# A nanobody at the helices and loops of a STAS domain

An isoleucine on a target helix stood out at this site, for the starting nanobody gathered much of its CDR2 loop around that one hydrocarbon side chain. The target was a STAS domain-containing protein from Planctomycetaceae. All structures were predicted, and the changes in binding came from a computer model's assessment of those interfaces, not from experiment.

Target sequence: MKTAQETFDVYQSGELCVIGFGDRDPLDISVPDCQDELNRLIEKTGGKALAVDMTGLKLIASGMLGLLASLNRDGVRVMLFNPSEDILEVLDITNLNQLISTHTVEV

Starting nanobody: DVQLQASGGGSVQAGGSLRLSCVASQNILNFVLLGWYRQVPGSQRERVALIVDEHSSYAGSVEGRFTISRDNAKNSIYLQMNNLKPEDSAVYYCRAAGRGEYWGQGTQVTVSS

This is the structural model for those sequences.
Amino acid sequence: MKTAQETFDVYQSGELCVIGFGDRDPLDISVPDCQDELNRLIEKTGGKALAVDMTGLKLIASGMLGLLASLNRDGVRVMLFNPSEDILEVLDITNLNQLISTHTVEV
Amino acid sequence: DVQLQASGGGSVQAGGSLRLSCVASQNILNFVLLGWYRQVPGSQRERVALIVDEHSSYAGSVEGRFTISRDNAKNSIYLQMNNLKPEDSAVYYCRAAGRGEYWGQGTQVTVSS
């Protein structure tokens, strides 16, 4: 049964949590609400790592990336999968690529 | 829909300055990424300068000489280009990206030695 989340979908929970934004427009997602939902997920699962599926996303707000980076400071290893070139540029210009690793998965 | 109107190009001798302007038809705070790119015929369009929130980034070839800025009240972004070189000659395009991606029509910059 899929965990009910307003701002993201949970693909997998546990020590490694895997999430995605589904059909949501990333620019419409409330950063504070997403923060609350992520914190609850990590606390509930004891998660030590978070993988975020970025496949098909053209762009995402820098504030959302900052939220994800903040989990790294809390001891959660954050990984983004299949980020677009524009998302990679945002990570670089904001220096968040130092806190968030990125990965490309062959399709 | 969003329209971007670029202006400020022209001809200048090496060492001179130009200021490019780009006016958006909508609030530029609706965009994640604002920037300037340039293209010489036969080459790929290249990044010159970007703004994301309070951060700016520059291509190495223009760093220290060009300054990108914005005026949110005027829905405008600017590129101040100082100490211009013949290598800076190109068509300059402004870009706004967020929910969609929009480009200005381009403004020609020509720097003679």

Numbering runs sequentially along each chain, without an antibody scheme. The target's isoleucine, Ile93, met the binder's Val52, His55 and Ser57. In CDR1, Val32 lay against the target's Leu27, Leu59 and Ala61. In CDR3, Arg95 formed a salt bridge with the target's Asp86, and Arg99 with its Asp25 and Asp28. Each mutant was made from the running best, initially this nanobody, and compared with it.

## The loops around Ile93 and Leu59

His55Met + Ser57Phe ranked worse. The binder's histidine had rested on the target's Ile93 and Thr94, and its serine on Ile93. Greasier side chains might seem suited to that surface, but the mutant could not be placed reliably, leaving the cause unclear.

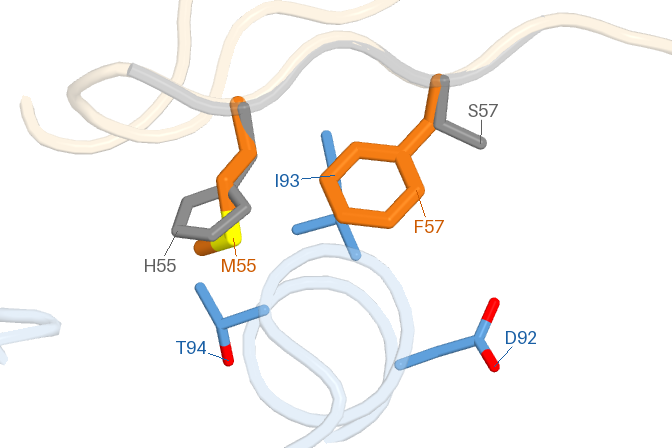
His55Met + Ser57Phe overlaid on the earlier pose near target Asp92, Ile93 and Thr94, with old side chains gray, new ones orange and target residues blue. These views use one predicted model apiece and draw its polar contacts as dashes; the text goes by what most predictions agree on, which may be fewer bonds.

With His55Lys + Gly98Val, computed binding went down sharply. The pose became uncertain. Lysine may have brought an unpartnered charge to the target's Ile93, or valine may have crowded the spot where glycine had grazed its Leu27 and Leu59.

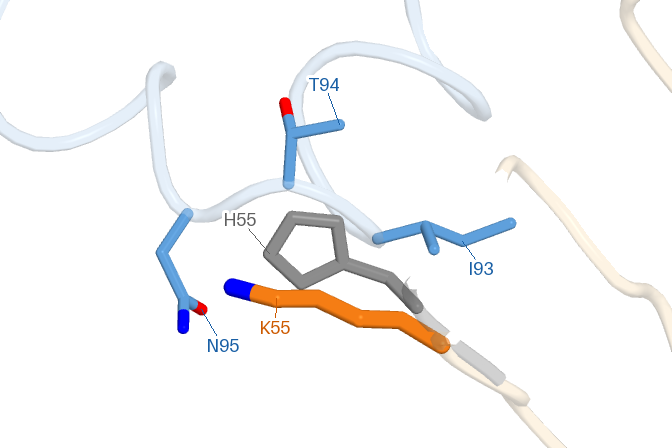
His55Lys beside target Ile93, Thr94 and Asn95.

Leu50Thr + Glu101Thr was predicted to be deleterious. The leucine had only brushed the target's Glu89 and Ile93, and the glutamate had no lasting partner. Those sparse contacts did not explain the loss, and no dependable pose emerged.

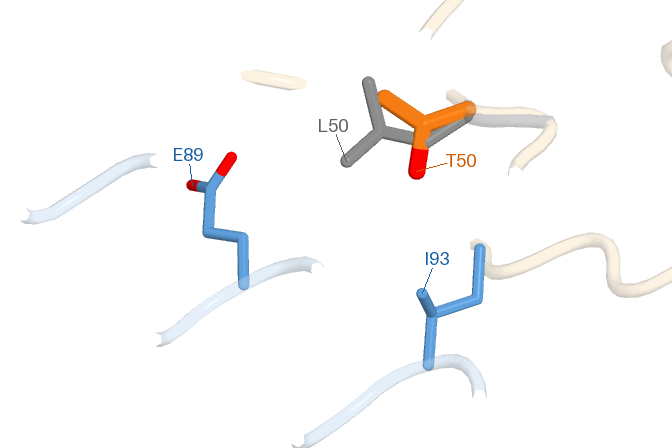
Leu50Thr superimposed on the earlier pose, near target Glu89 and Ile93.

Val32Pro + Ser56Tyr was predicted to destabilize the complex greatly. Its arrangement was unresolved. Proline, which restricts the backbone, may have disturbed the packing on the target's Leu27, Leu59 and Ala61, while tyrosine added bulk where serine had just reached Ile93.

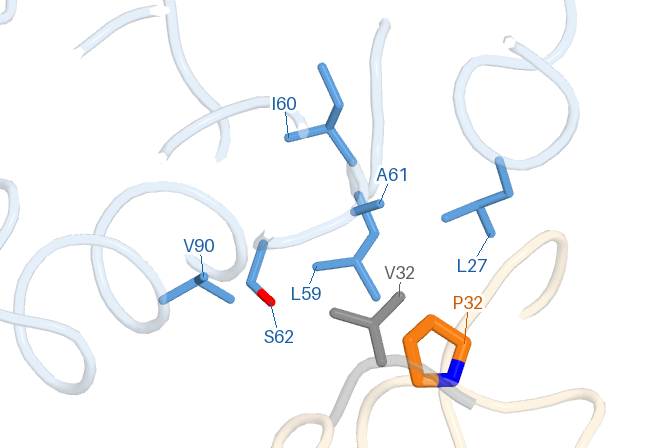
Val32Pro among target Leu27, Leu59 and Ala61.

His55Phe alone ranked worse. Phenylalanine kept a ring where histidine had met the target's Ile93 and Thr94, but the model could no longer settle on a pose. Removing the ring's polar nitrogens was not enough to improve this design.

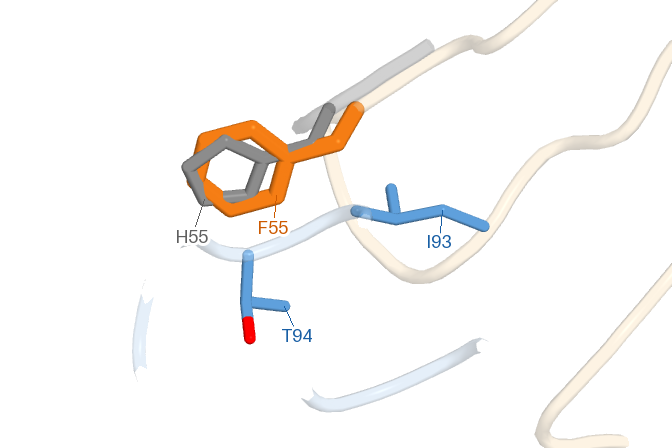
His55Phe next to target Ile93 and Thr94.

## The surface from Asp86 to Thr94

Computed binding fell with Ser57Thr + Arg95Glu. No trustworthy pose remained. Threonine was a modest change beside the target's Ile93, whereas glutamate reversed the charge that had paired with its Asp86. Repulsion was a plausible cause, though it was not tested separately.

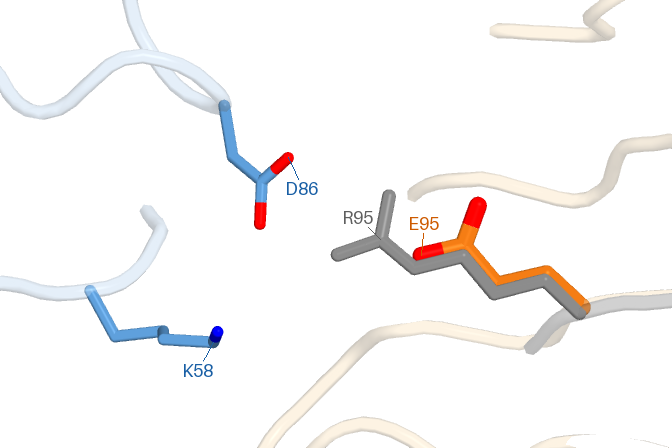
Arg95Glu laid onto the earlier pose, near target Lys58 and Asp86.

Leu33Ile + His55Phe was predicted to be beneficial and became the running best. The binder's Leu33 had skimmed the target's Leu59, Asp86, Glu89 and Val90; isoleucine settled against Leu59, Asp86 and Val90. Phe55 kept the contacts with the target's Ile93 and Thr94, while the binder's Val32 lost the target's Leu27. Since His55Phe alone had ranked worse, Ile33 made the difference in this pair, perhaps because branching nearer the backbone fitted the surface more closely.

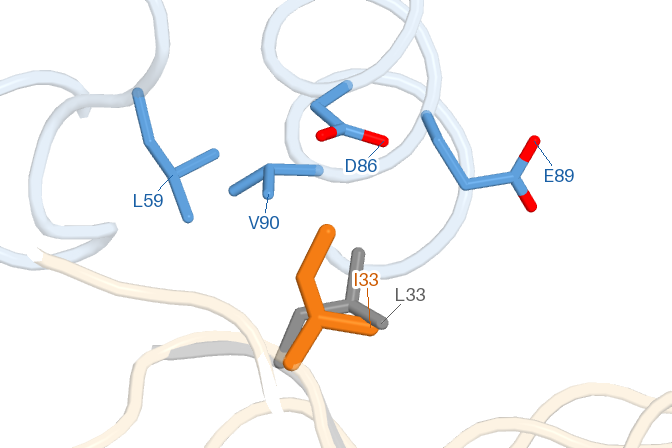
Leu33Ile facing target Leu59, Asp86, Glu89 and Val90.

Ile33Phe + Ser57Val ranked far worse. The model found no convincing placement. An aromatic ring may have overfilled the space by the target's Leu59 and Val90, although valine's branched side chain beside Ile93 could also have contributed.

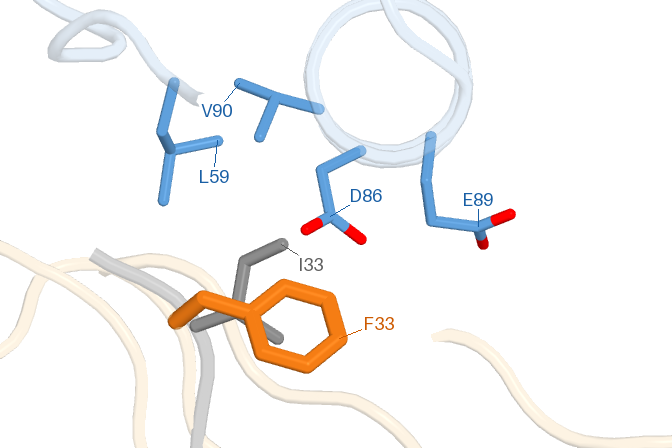
Ile33Phe overlaid on the earlier pose among target Leu59, Asp86, Glu89 and Val90.

## Ser62 and the flanking hydrophobic patches

Asp53Glu + Gly98Ala was predicted to destabilize the complex. Glutamate preserved the hydrogen bond to the target's Ser62, and alanine, like glycine, only grazed its Leu27 and Leu59. The binder's Arg99 even gained packing against the target's Asp25, so the contacts did not account for the decline.

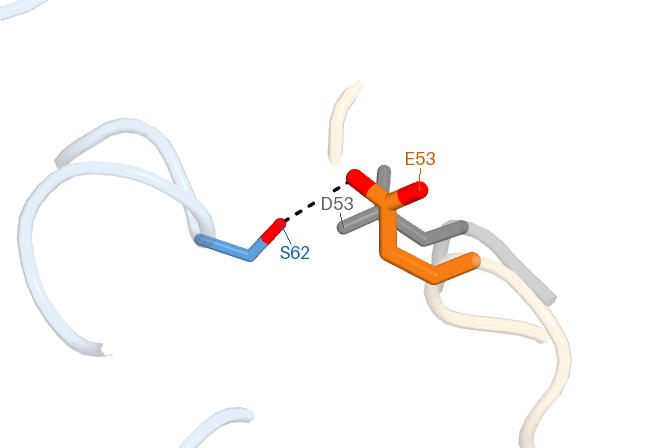
Asp53Glu beside target Ser62.

Under Val32Met + Gly98Ile, computed binding dropped steeply. Both original residues had bordered the target's Leu59, and both replacements were larger. Crowding was a reasonable inference, but the pose was too uncertain to show it.

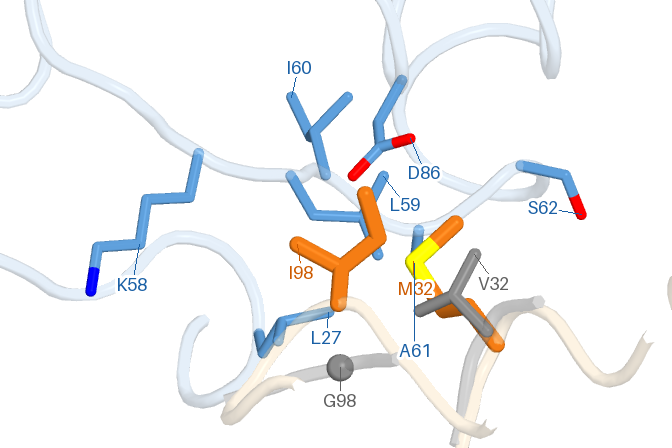
Val32Met + Gly98Ile superimposed on the earlier pose around target Leu27, Leu59 and Ala61.

Phe55Leu was predicted to be neutral, and the running best kept phenylalanine. Leucine covered the target's Ile93 and Thr94 as the ring had, suggesting that aromaticity was dispensable in this background.

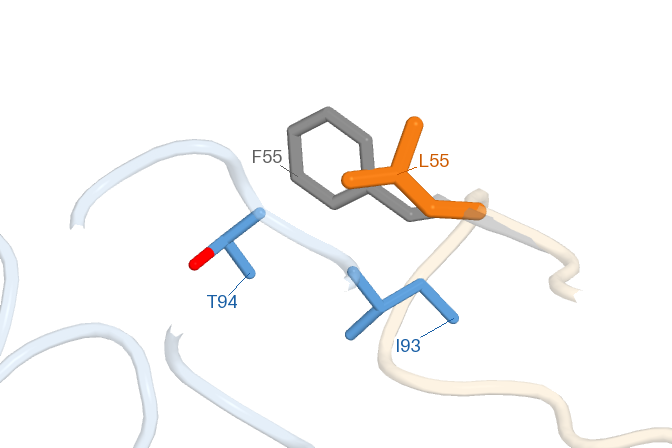
Phe55Leu against target Ile93 and Thr94.

Ser57Met ranked far worse. Serine's contact with the target's Ile93 gave way to an ill-defined complex. The target's acidic Glu89 and Asp92 also lay nearby, and a long, uncharged side chain may have covered them without offering a polar partner.

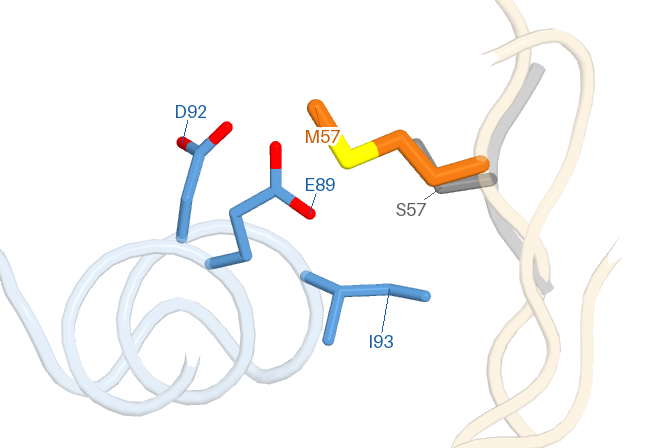
Ser57Met near target Glu89, Asp92 and Ile93.

## CDR3 and the target's aspartates

Gly98Phe + Arg99Tyr was predicted to be strongly deleterious. The nanobody had no clear placement. Tyrosine could not reproduce arginine's salt bridges to the target's Asp25 and Asp28, and phenylalanine demanded room beside its Leu27 and Leu59. Either could have mattered.

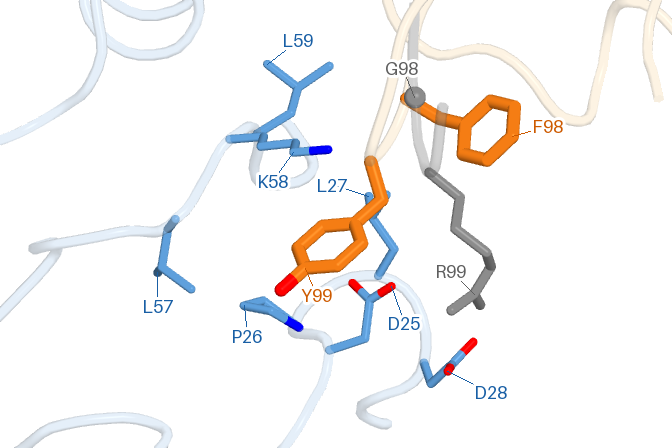
Gly98Phe + Arg99Tyr laid onto the earlier pose near target Asp25, Leu27, Asp28 and Leu59.

Ser57His + Gly98Arg also lowered computed binding greatly. Histidine enlarged the residue on the target's Ile93, and arginine replaced the glycine by its Leu27 and Leu59. The pose was doubtful, with no evidence that the new charge could exploit the target's nearby Asp28.

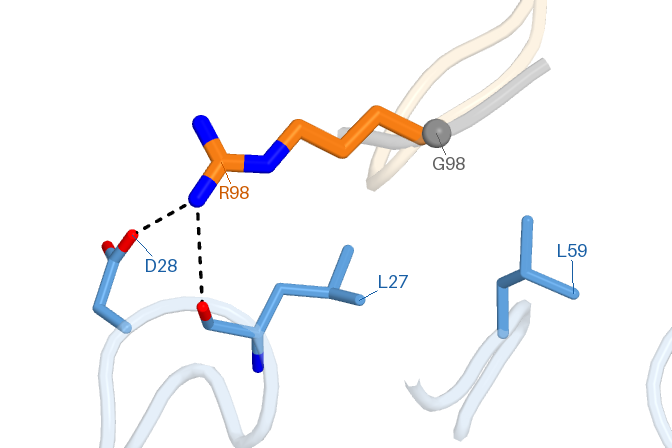
Gly98Arg near target Leu27, Asp28 and Leu59.

Ile51Tyr + Arg95Tyr ranked far worse and yielded no reliable pose. Losing arginine removed the charge that complemented the target's Asp86. The binder's Ile51 had made no persistent target contact, but a tyrosine there might have disturbed the nanobody's own packing.

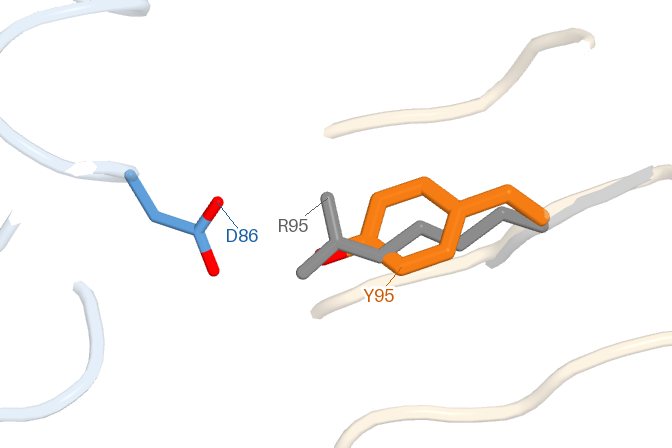
Arg95Tyr overlaid on the earlier pose beside target Asp86.

## The helix face and its margins

Computed binding went up with Asn30Asp + Ser56Thr, and both changes joined the running best. Neither residue at position 30 engaged the target steadily, and threonine touched the target's Ile93 as lightly as serine had. The contacts left this gain unexplained.

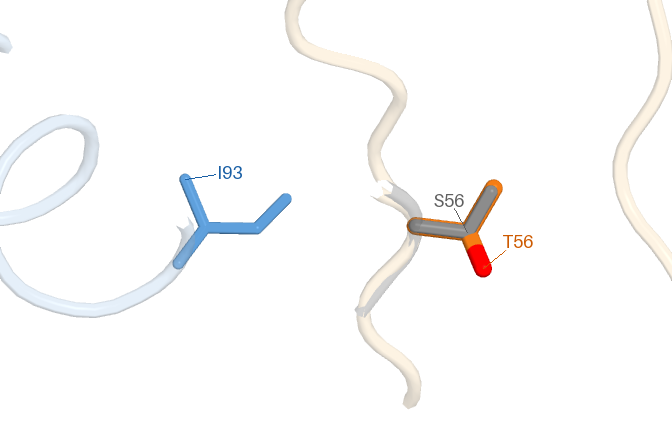
Ser56Thr near target Ile93.

Ser57Lys was predicted to stabilize the complex and was carried forward. Lysine retained the packing on the target's Ile93 and added salt bridges to its Glu89 and Asp92. The binder's framework residue Arg47 also came to rest on that glutamate. A hydrocarbon stem with a positive tip apparently suited this mixed surface. The contrast with similarly long methionine pointed to charge, although that mutant had lacked Asp30 and Thr56.

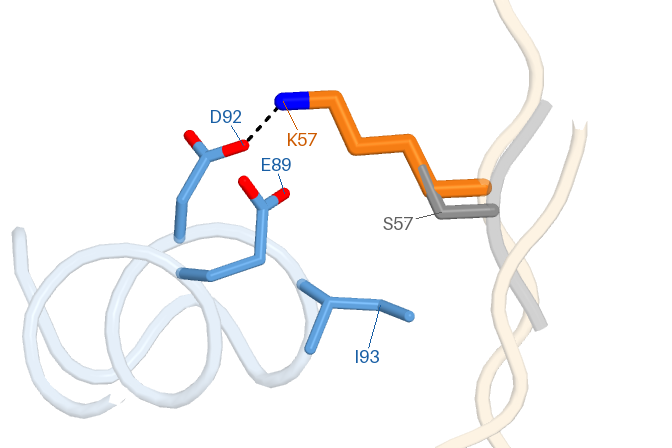
Ser57Lys with target Glu89, Asp92 and Ile93.

Leu50Asn + Val52Gln ranked far worse. Asn50 exchanged leucine's packing on the target's Glu89 for a hydrogen bond and also met Ile93. Gln52 kept valine's contacts with the target's Val90 and Ile93 and reached Ser62. The binder's Val32, Ile33 and Arg47 gained contacts with the target's Leu27, Glu89 and Asp92, respectively, but Ile33 lost Leu59. That loss, or the cost of stripping water from polar amides on a greasy surface, may have outweighed the additions.

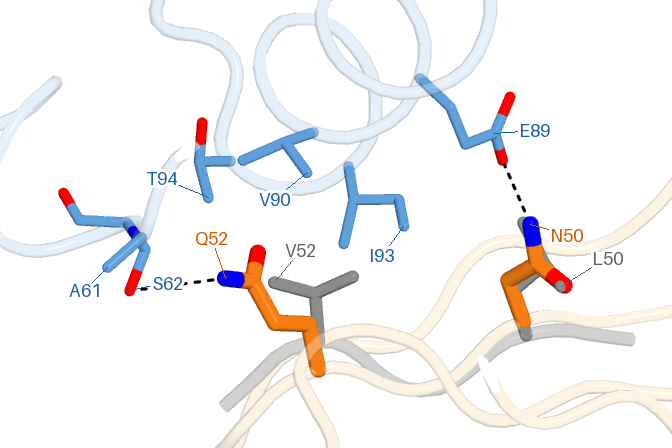
Leu50Asn + Val52Gln facing target Ser62, Glu89, Val90 and Ile93.

Ile33Trp + Arg95Tyr was predicted to be severely deleterious. No credible pose was found. Tryptophan was probably too large for isoleucine's place against the target's Leu59, Asp86 and Val90, while tyrosine gave up the salt bridge to Asp86. Their effects could not be separated.

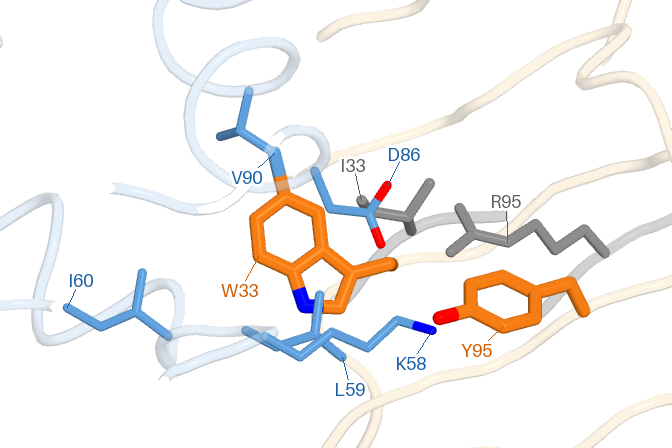
Ile33Trp + Arg95Tyr superimposed on the earlier pose near target Leu59, Asp86 and Val90.

## The interface as a whole

The best design combined Asn30Asp + Leu33Ile + His55Phe + Ser56Thr + Ser57Lys. It ranked far better than the start, and its interface was predicted with confidence.

Final nanobody: DVQLQASGGGSVQAGGSLRLSCVASQNILDFVILGWYRQVPGSQRERVALIVDEFTKYAGSVEGRFTISRDNAKNSIYLQMNNLKPEDSAVYYCRAAGRGEYWGQGTQVTVSS

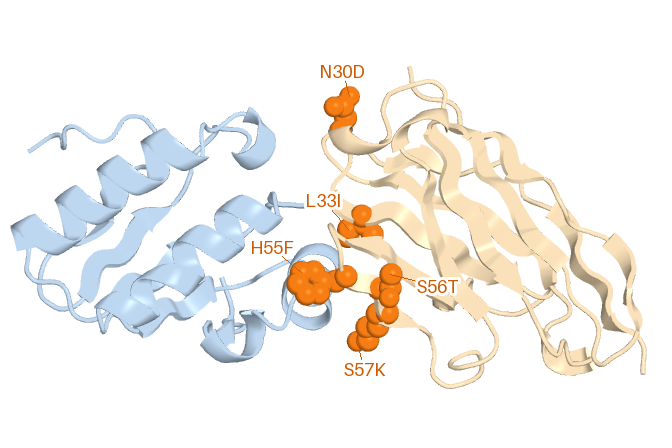
The final complex, with the target pale blue, the binder pale orange and side chains differing from the start shown as orange spheres.

The predictions favored compact hydrophobic side chains on the target's nonpolar surface: Val32 and Ile33 against its Leu59, and Ile33 and Val52 against its Val90. Over the target's Ile93 and Thr94, phenylalanine or leucine served about equally at binder position 55 once Ile33 was present.

Around this packing, the favored design matched target acids with positive charges. Its Lys57 paired with Glu89 and Asp92, Arg47 with Glu89, Arg95 with Asp86, and Arg99 with Asp25 and Asp28. The binder's Asp53 supplied a hydrogen bond to the target's Ser62. One possible mismatch remained, the binder's Glu101 near the target's Asp86, but its replacement had been tried only in an unfavorable pair.

The predictions most directly disfavored methionine at binder position 57. They also argued against enlarging Gly98, putting aromatic rings at 33, replacing Val32, making positions 50 and 52 polar, and removing Arg95 or Arg99, although these warnings all came from paired changes. Overall, they favored close hydrophobic fit and complementary charge over added bulk or extra contacts alone.